Engineer: The target is an addiction module toxin of the RelE/StbE family, from Aquimonas voraii.

Target sequence: MSTRSSPSGASILKVRWTRLALADFASAQRYIAAENPQAATDIARRIRVSVLKLVQFPYIGRPGDDLKSREWRVQRTPYLLVYRLSGDMIEIIRVWHEKRDPQLMR

Starting minibinder: QKTIKELKKELKELIKLMKKISKETGIPYSEIEEELGVEQILEDLNYPGYEISPEKLSKIVKELKKMYKELKKKFKKLKKQ

Predicted structure:
Amino acid sequence: MSTRSSPSGASILKVRWTRLALADFASAQRYIAAENPQAATDIARRIRVSVLKLVQFPYIGRPGDDLKSREWRVQRTPYLLVYRLSGDMIEIIRVWHEKRDPQLMR
Amino acid sequence: QKTIKELKKELKELIKLMKKISKETGIPYSEIEEELGVEQILEDLNYPGYEISPEKLSKIVKELKKMYKELKKKFKKLKKQ
Repeated sequence: MSTRSSPSGASILKVRWTRLALADFASAQRYIAAENPQAATDIARRIRVSVLKLVQFPYIGRPGDDLKSREWRVQRTPYLLVYRLSGDMIEIIRVWHEKRDPQLMR
Repeated sequence: QKTIKELKKELKELIKLMKKISKETGIPYSEIEEELGVEQILEDLNYPGYEISPEKLSKIVKELKKMYKELKKKFKKLKKQ
């Protein structure tokens, strides 16, 4: 997973993935790859692109259900990145499939 | 200092430019939007309860315009080859 930051002289945000977010990502990859390995590769790439966008623009995600988190849709996939901002850090909390019930996230 | 309304209008204008370059180069619009994310940002700005300062939004709009210009230069180089 890429955590590279491009801006020079600006505030640099660190990216951290929670254990649950890493498990979500691995589960999504396994599920998709069982049917279409190329789709799994494409989705992994799109997730990485979305994380880089959030590093660049941390406030662009819409408010999440719990008011402490934000959500950014991974373009051309059914997945949401659920994240929060903490000081100089972006914490990826979940990789959530849109058809999943968000009320079950903790 | 620009207002949120004025900045949203600038994002809409950028979308028009993205559609134009897609037509001129044959590159699918969805690929350009994946790179820039302008439509998703504008959609989220209109989401109920979303708040952002004009200063933060102005910085985002400025950077998106810079990214568009770099993408446009890249496409023009490919066309000349």

Analyst: All structures and outcomes here are computed predictions, untested by experiment.

Engineer: What does p.Tyr50Ala do, in the binder's loop after helix 3?

Analyst: Computed binding drops sharply. Tyr50 hydrogen-bonds to the backbone of target Tyr59 and rests against target Pro63. Alanine has neither the reach nor the hydroxyl, which may be why no reliable pose emerges.

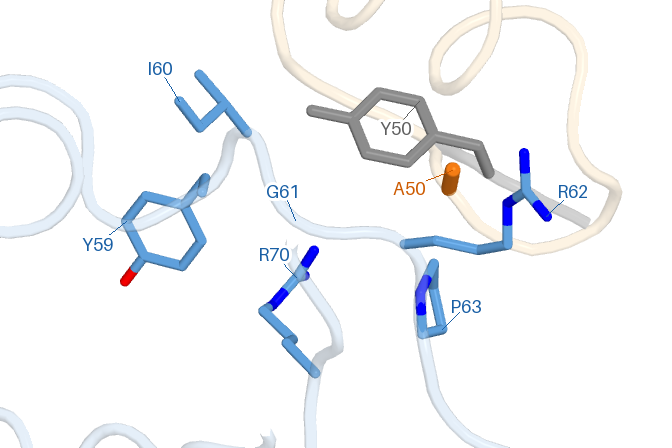
Binder p.Tyr50Ala near target Tyr59 and Pro63, with the old side chain gray, the new one orange and target residues blue. In every panel, a dashed line is a polar contact in that particular model; the description keeps to bonds found in a majority of the models.

Engineer: Back on the starting design, what about p.Glu34Leu in helix 2 with p.Glu63Lys in helix 4?

Analyst: The pair is predicted to bind far worse, with no dependable placement. Glu34 forms salt bridges with target Arg45, Arg46 and Arg76, which leucine cannot make. Glu63, lying against target Phe57, reverses charge too, so either mutation could be responsible.

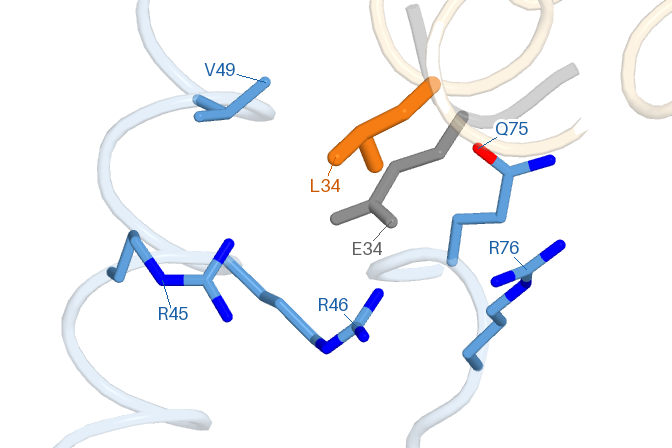
Binder p.Glu34Leu near target Arg45, Arg46 and Arg76.

Engineer: And p.Glu34Gln with p.Gln40Ala in helix 3?

Analyst: Computed binding falls steeply, and the pose is uncertain. Glutamine keeps Glu34's shape but not its charge. Alanine gives up the side chain with which Gln40 lies against target Trp72 and Arg73 and hydrogen-bonds to the Arg73 backbone. Their effects can't be separated.

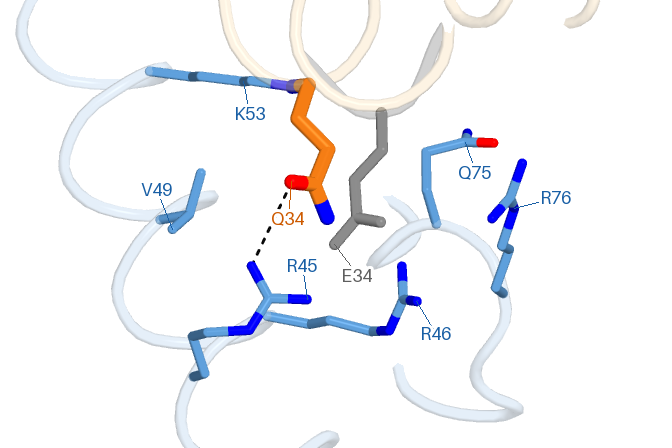
Binder p.Glu34Gln near target Arg45, Arg46 and Arg76.

Engineer: How does p.Glu34Asp with p.Tyr50Leu fare?

Analyst: It is predicted to bind much worse and finds no convincing pose. Aspartate keeps the charge but may be too short for the target's arginines. Leucine also removes Tyr50's ring and hydroxyl, which could suffice alone.

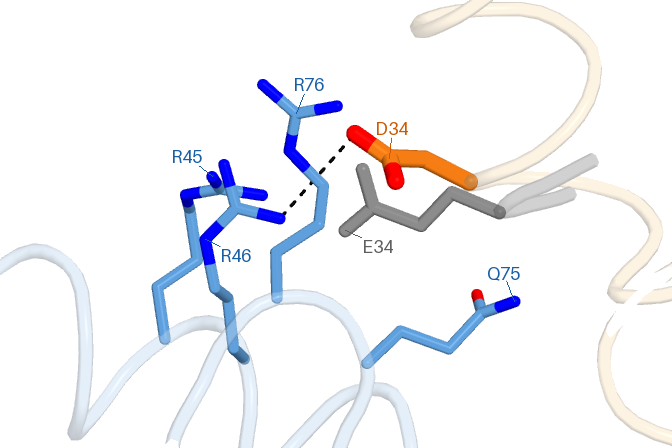
Binder p.Glu34Asp near target Arg45, Arg46 and Arg76.

Engineer: What about p.Tyr47Trp in the loop with p.Lys56Asp in helix 4?

Analyst: Computed binding goes far down, leaving no trustworthy pose. Tyr47 lies against target Arg62 and Pro63, and Lys56 against target Tyr59. Tryptophan might be too bulky or aspartate too short, but neither is isolated.

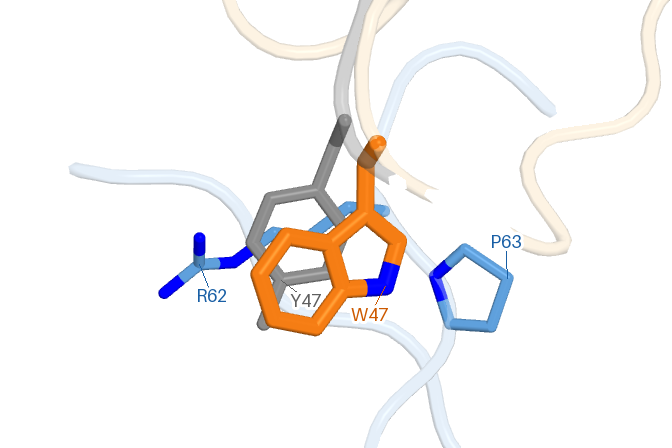
Binder p.Tyr47Trp near target Arg62 and Pro63.

Engineer: Next come p.Ser30Glu in helix 2 and p.Asp44Tyr in helix 3.

Analyst: Computed binding goes up, making this the best design so far, and both carry forward. Asp44 touches only target Arg62, whereas Tyr44 spreads over target Gly61, Arg62 and Trp72 and hydrogen-bonds to the Arg73 backbone. Binder Tyr50 also gains contact with target Ile60. Position 30 only grazes target Arg76 before and after, so the tyrosine is the likelier cause, though that is an inference.

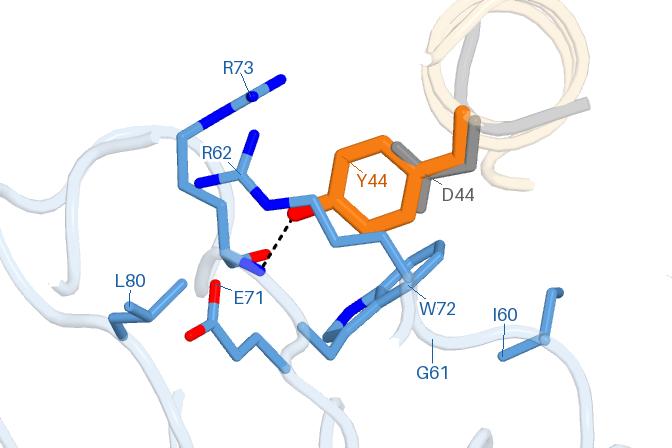
Binder p.Asp44Tyr near target Gly61, Arg62, Trp72 and Arg73.

Engineer: On that design, what does p.Gln40Ile do?

Analyst: It is predicted to bind far worse, with no reliable pose. Gln40 now hydrogen-bonds to target Gln75 as well as the Arg73 backbone. Isoleucine's branched hydrocarbon cannot replace an amide, suggesting this spot needs polar bonding as well as packing.

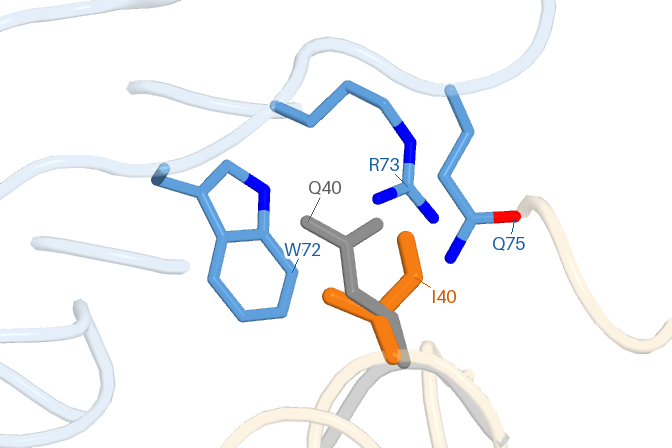
Binder p.Gln40Ile, laid onto the earlier design's pose, near target Trp72, Arg73 and Gln75.

Engineer: And p.Lys56Glu?

Analyst: This one is predicted to bind better and becomes the best design so far. Glutamate lies against target Tyr59 just as lysine does. Binder Leu36 loses a backbone hydrogen bond to target Lys53, and Tyr50 loses contact with target Ile60, so contacts don't explain the gain. Negative charge may suit this arginine-rich target; if so, the earlier aspartate variant suffers from its shorter reach or the accompanying tryptophan.

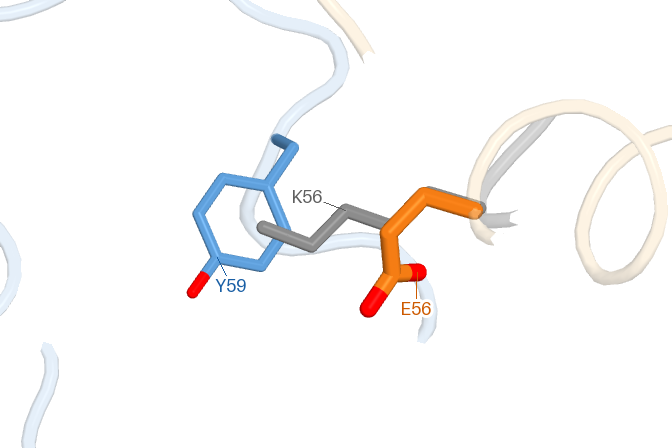
Binder p.Lys56Glu near target Tyr59.

Engineer: With Glu56 kept, what happens with p.Tyr50Ala?

Analyst: Computed binding again plunges, and the pose becomes unreliable. Here Tyr50 covers target Gly61, Arg62 and Pro63 while bonding to the Tyr59 backbone. The improvements elsewhere apparently cannot replace that anchor.

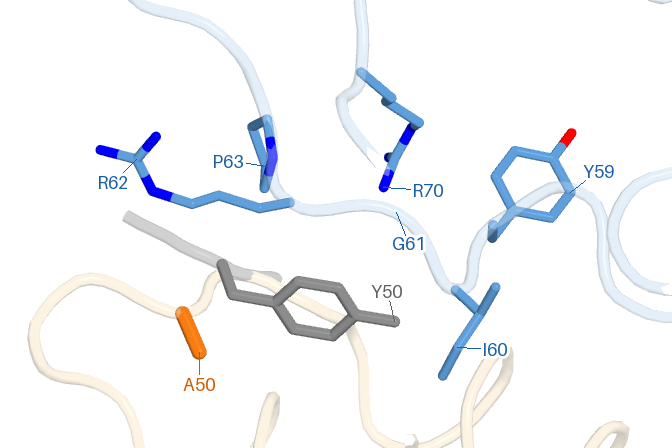
Binder p.Tyr50Ala near target Tyr59, Gly61, Arg62 and Pro63.

Engineer: What about p.Met18Gln in helix 1?

Analyst: Computed binding is essentially unchanged. Neither residue makes lasting contact with the target, so the added polarity probably matters little to the interface. Met18 stays.

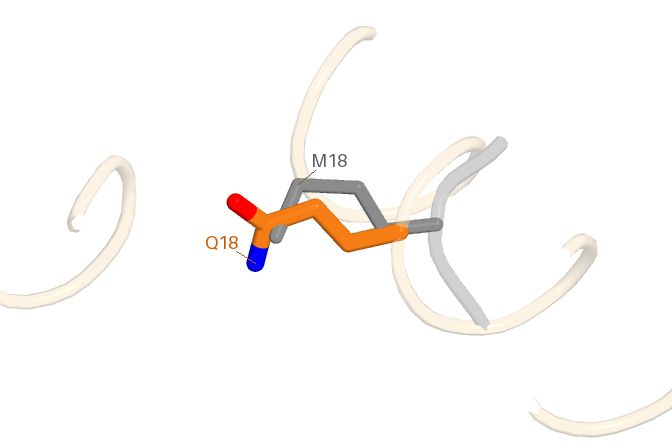
Binder p.Met18Gln, with no target residue close enough to draw.

Engineer: And p.Leu78Lys, near the end of helix 4?

Analyst: It is predicted to bind about as well as the best design so far. Neither leucine nor lysine engages the target, and a charge here seems tolerated. Leu78 is retained.

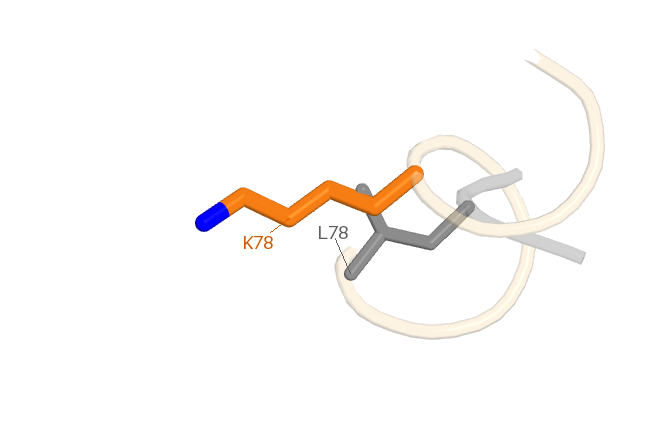
Binder p.Leu78Lys, with no target residue close enough to draw.

Engineer: What does p.Tyr44Arg do?

Analyst: Computed binding goes down a long way. Arginine still touches target Arg62 and Trp72, but loses Gly61 and hydrogen-bonds to the backbone of target Ile60 instead of Arg73. Binder Tyr47 comes away from target Arg62 and Pro63. Despite new contacts elsewhere, a flexible cation among the target's arginines seems a poor substitute for the phenol ring.

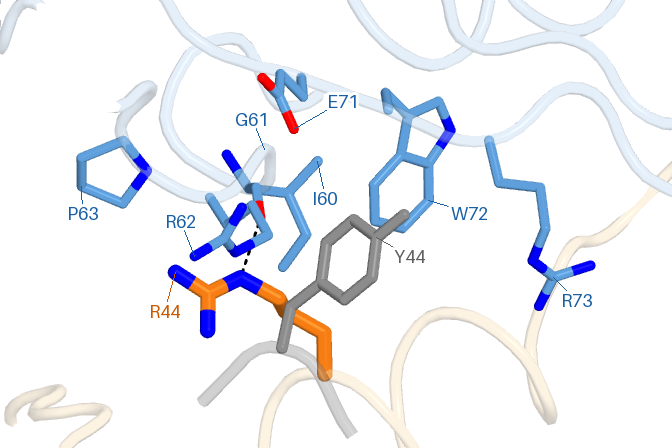
Binder p.Tyr44Arg near target Ile60, Arg62, Trp72 and Arg73.

Engineer: How about p.Tyr50Ala with p.Lys79Ala, at the end of helix 4?

Analyst: Together they are predicted to bind much worse, with no credible pose. Lys79 has no steady partner on the target, and removing Tyr50's ring and hydrogen bond is similarly damaging alone, so that loss probably explains this round.

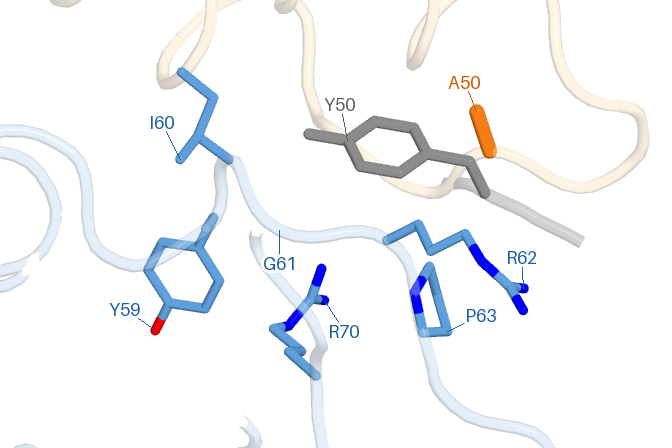
Binder p.Tyr50Ala near target Tyr59, Gly61, Arg62 and Pro63.

Engineer: And p.Tyr44Phe with p.Gly49Tyr in the loop?

Analyst: Computed binding falls heavily. Phenylalanine keeps the packing on target Gly61, Arg62 and Trp72 but, lacking a hydroxyl, loses the Arg73 backbone bond. Position 49 only skims target Pro63 either way. However, binder Tyr47 and Tyr50 both leave Pro63, and Tyr50's hydrogen bond moves from the backbone of target Tyr59 to that of Ile60. Replacing a flexible glycine may reshape the loop, so the hydroxyl can't take all the blame.

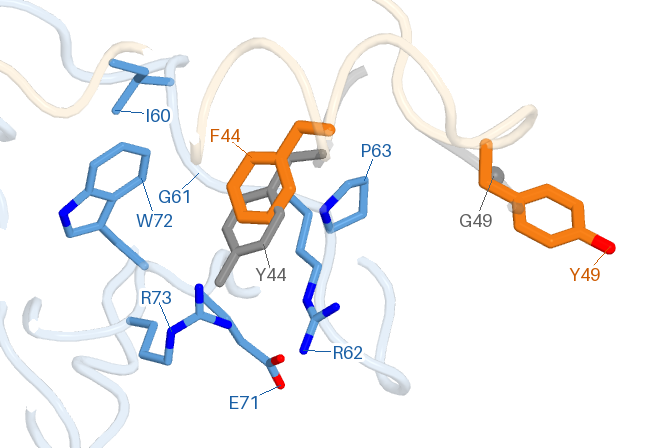
Binder p.Tyr44Phe and p.Gly49Tyr near target Gly61, Arg62, Pro63, Trp72 and Arg73.

Engineer: What comes of p.Glu30Trp with p.Tyr44Met?

Analyst: That variant is predicted to bind far worse. Trp30 now presses against target Arg76, but binder Glu34 loses its salt bridge there, and Gln40 its hydrogen bond to target Gln75. Methionine keeps target Arg62 and Trp72 while giving up Gly61 and the Arg73 backbone bond. Either mutation may contribute.

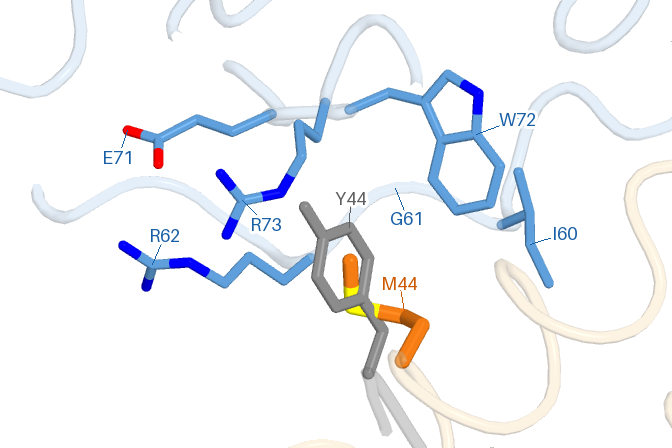
Binder p.Tyr44Met near target Gly61, Arg62, Trp72 and Arg73.

Engineer: What about p.Glu33Ile in helix 2?

Analyst: Computed binding declines sharply. Glu33 hydrogen-bonds to target Gln75, while isoleucine makes no lasting contact. Binder Gln40 also loses its bond to Gln75, and Tyr44 its bond to the target's Arg73 backbone. A new salt bridge between binder Glu51 and target Arg70 doesn't compensate, suggesting Glu33 steadies a wider polar network.

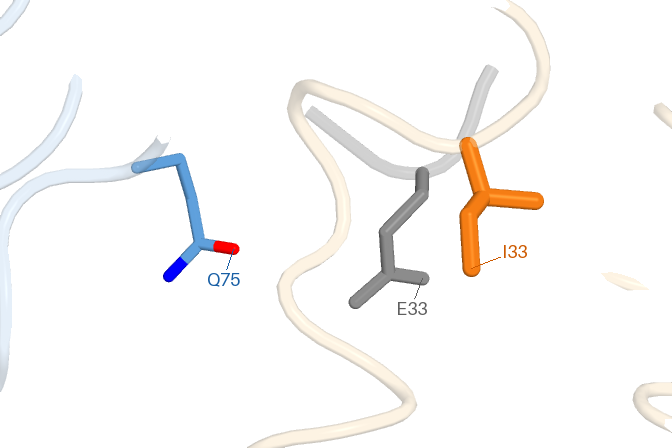
Binder p.Glu33Ile near target Gln75.

Engineer: And p.Tyr44Trp?

Analyst: It is predicted to bind much worse. Tryptophan touches target Arg62 and Trp72 but loses Gly61 and the Arg73 backbone bond. Farther off, binder Glu35 loses its backbone bond to target Lys53, and Leu64 leaves target Phe57. The larger ring may push the binder out of position.

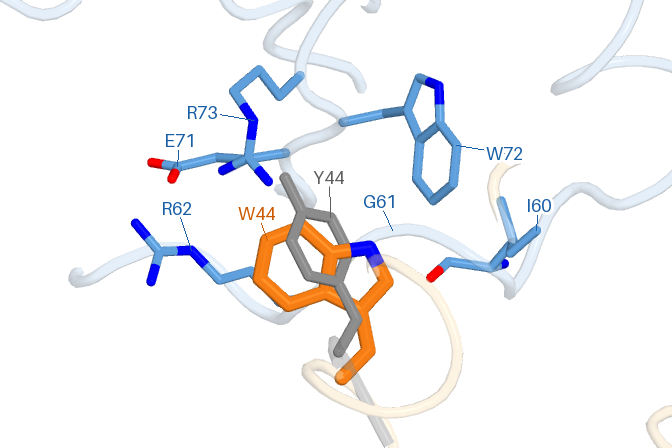
Binder p.Tyr44Trp near target Gly61, Arg62, Trp72 and Arg73.

Engineer: Which design is best overall?

Analyst: The one carrying p.Ser30Glu, p.Asp44Tyr and p.Lys56Glu. It is predicted to bind far better than the start, with a confidently modelled interface.

Final sequence: QKTIKELKKELKELIKLMKKISKETGIPYEEIEEELGVEQILEYLNYPGYEISPEELSKIVKELKKMYKELKKKFKKLKKQ

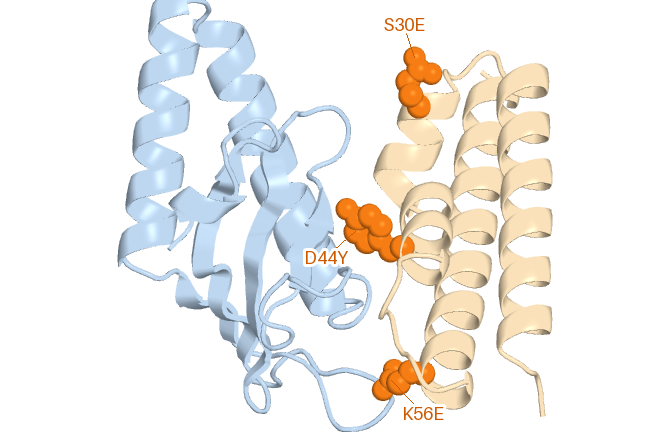
The final complex, target pale blue and binder pale orange, with side chains that differ from the start as orange spheres.

Engineer: So what does this target want from a binder?

Analyst: The predictions favor tyrosines at binder positions 44 and 50, each combining ring packing on the target's Gly61 and Arg62 with a hydrogen bond to its backbone. They favor polar side chains around target Gln75, namely Glu33 and Gln40, and glutamate over lysine at binder position 56.

Glu34 appears to suit target Arg45, Arg46 and Arg76, and Tyr47 to suit Arg62 and Pro63, although neither is mutated alone. Hydrophobic contacts complete the modelled interface: binder Ile41 meets target Ile60 and Trp72, while binder Ile60, Leu64 and Met67 gather on target Phe57. Their importance is untested.

The predictions argue against trimming Tyr50, putting isoleucine at binder position 33 or 40, or replacing Tyr44 with arginine or tryptophan. Above all, they favor side chains that fit the surface while keeping their hydrogen bonds.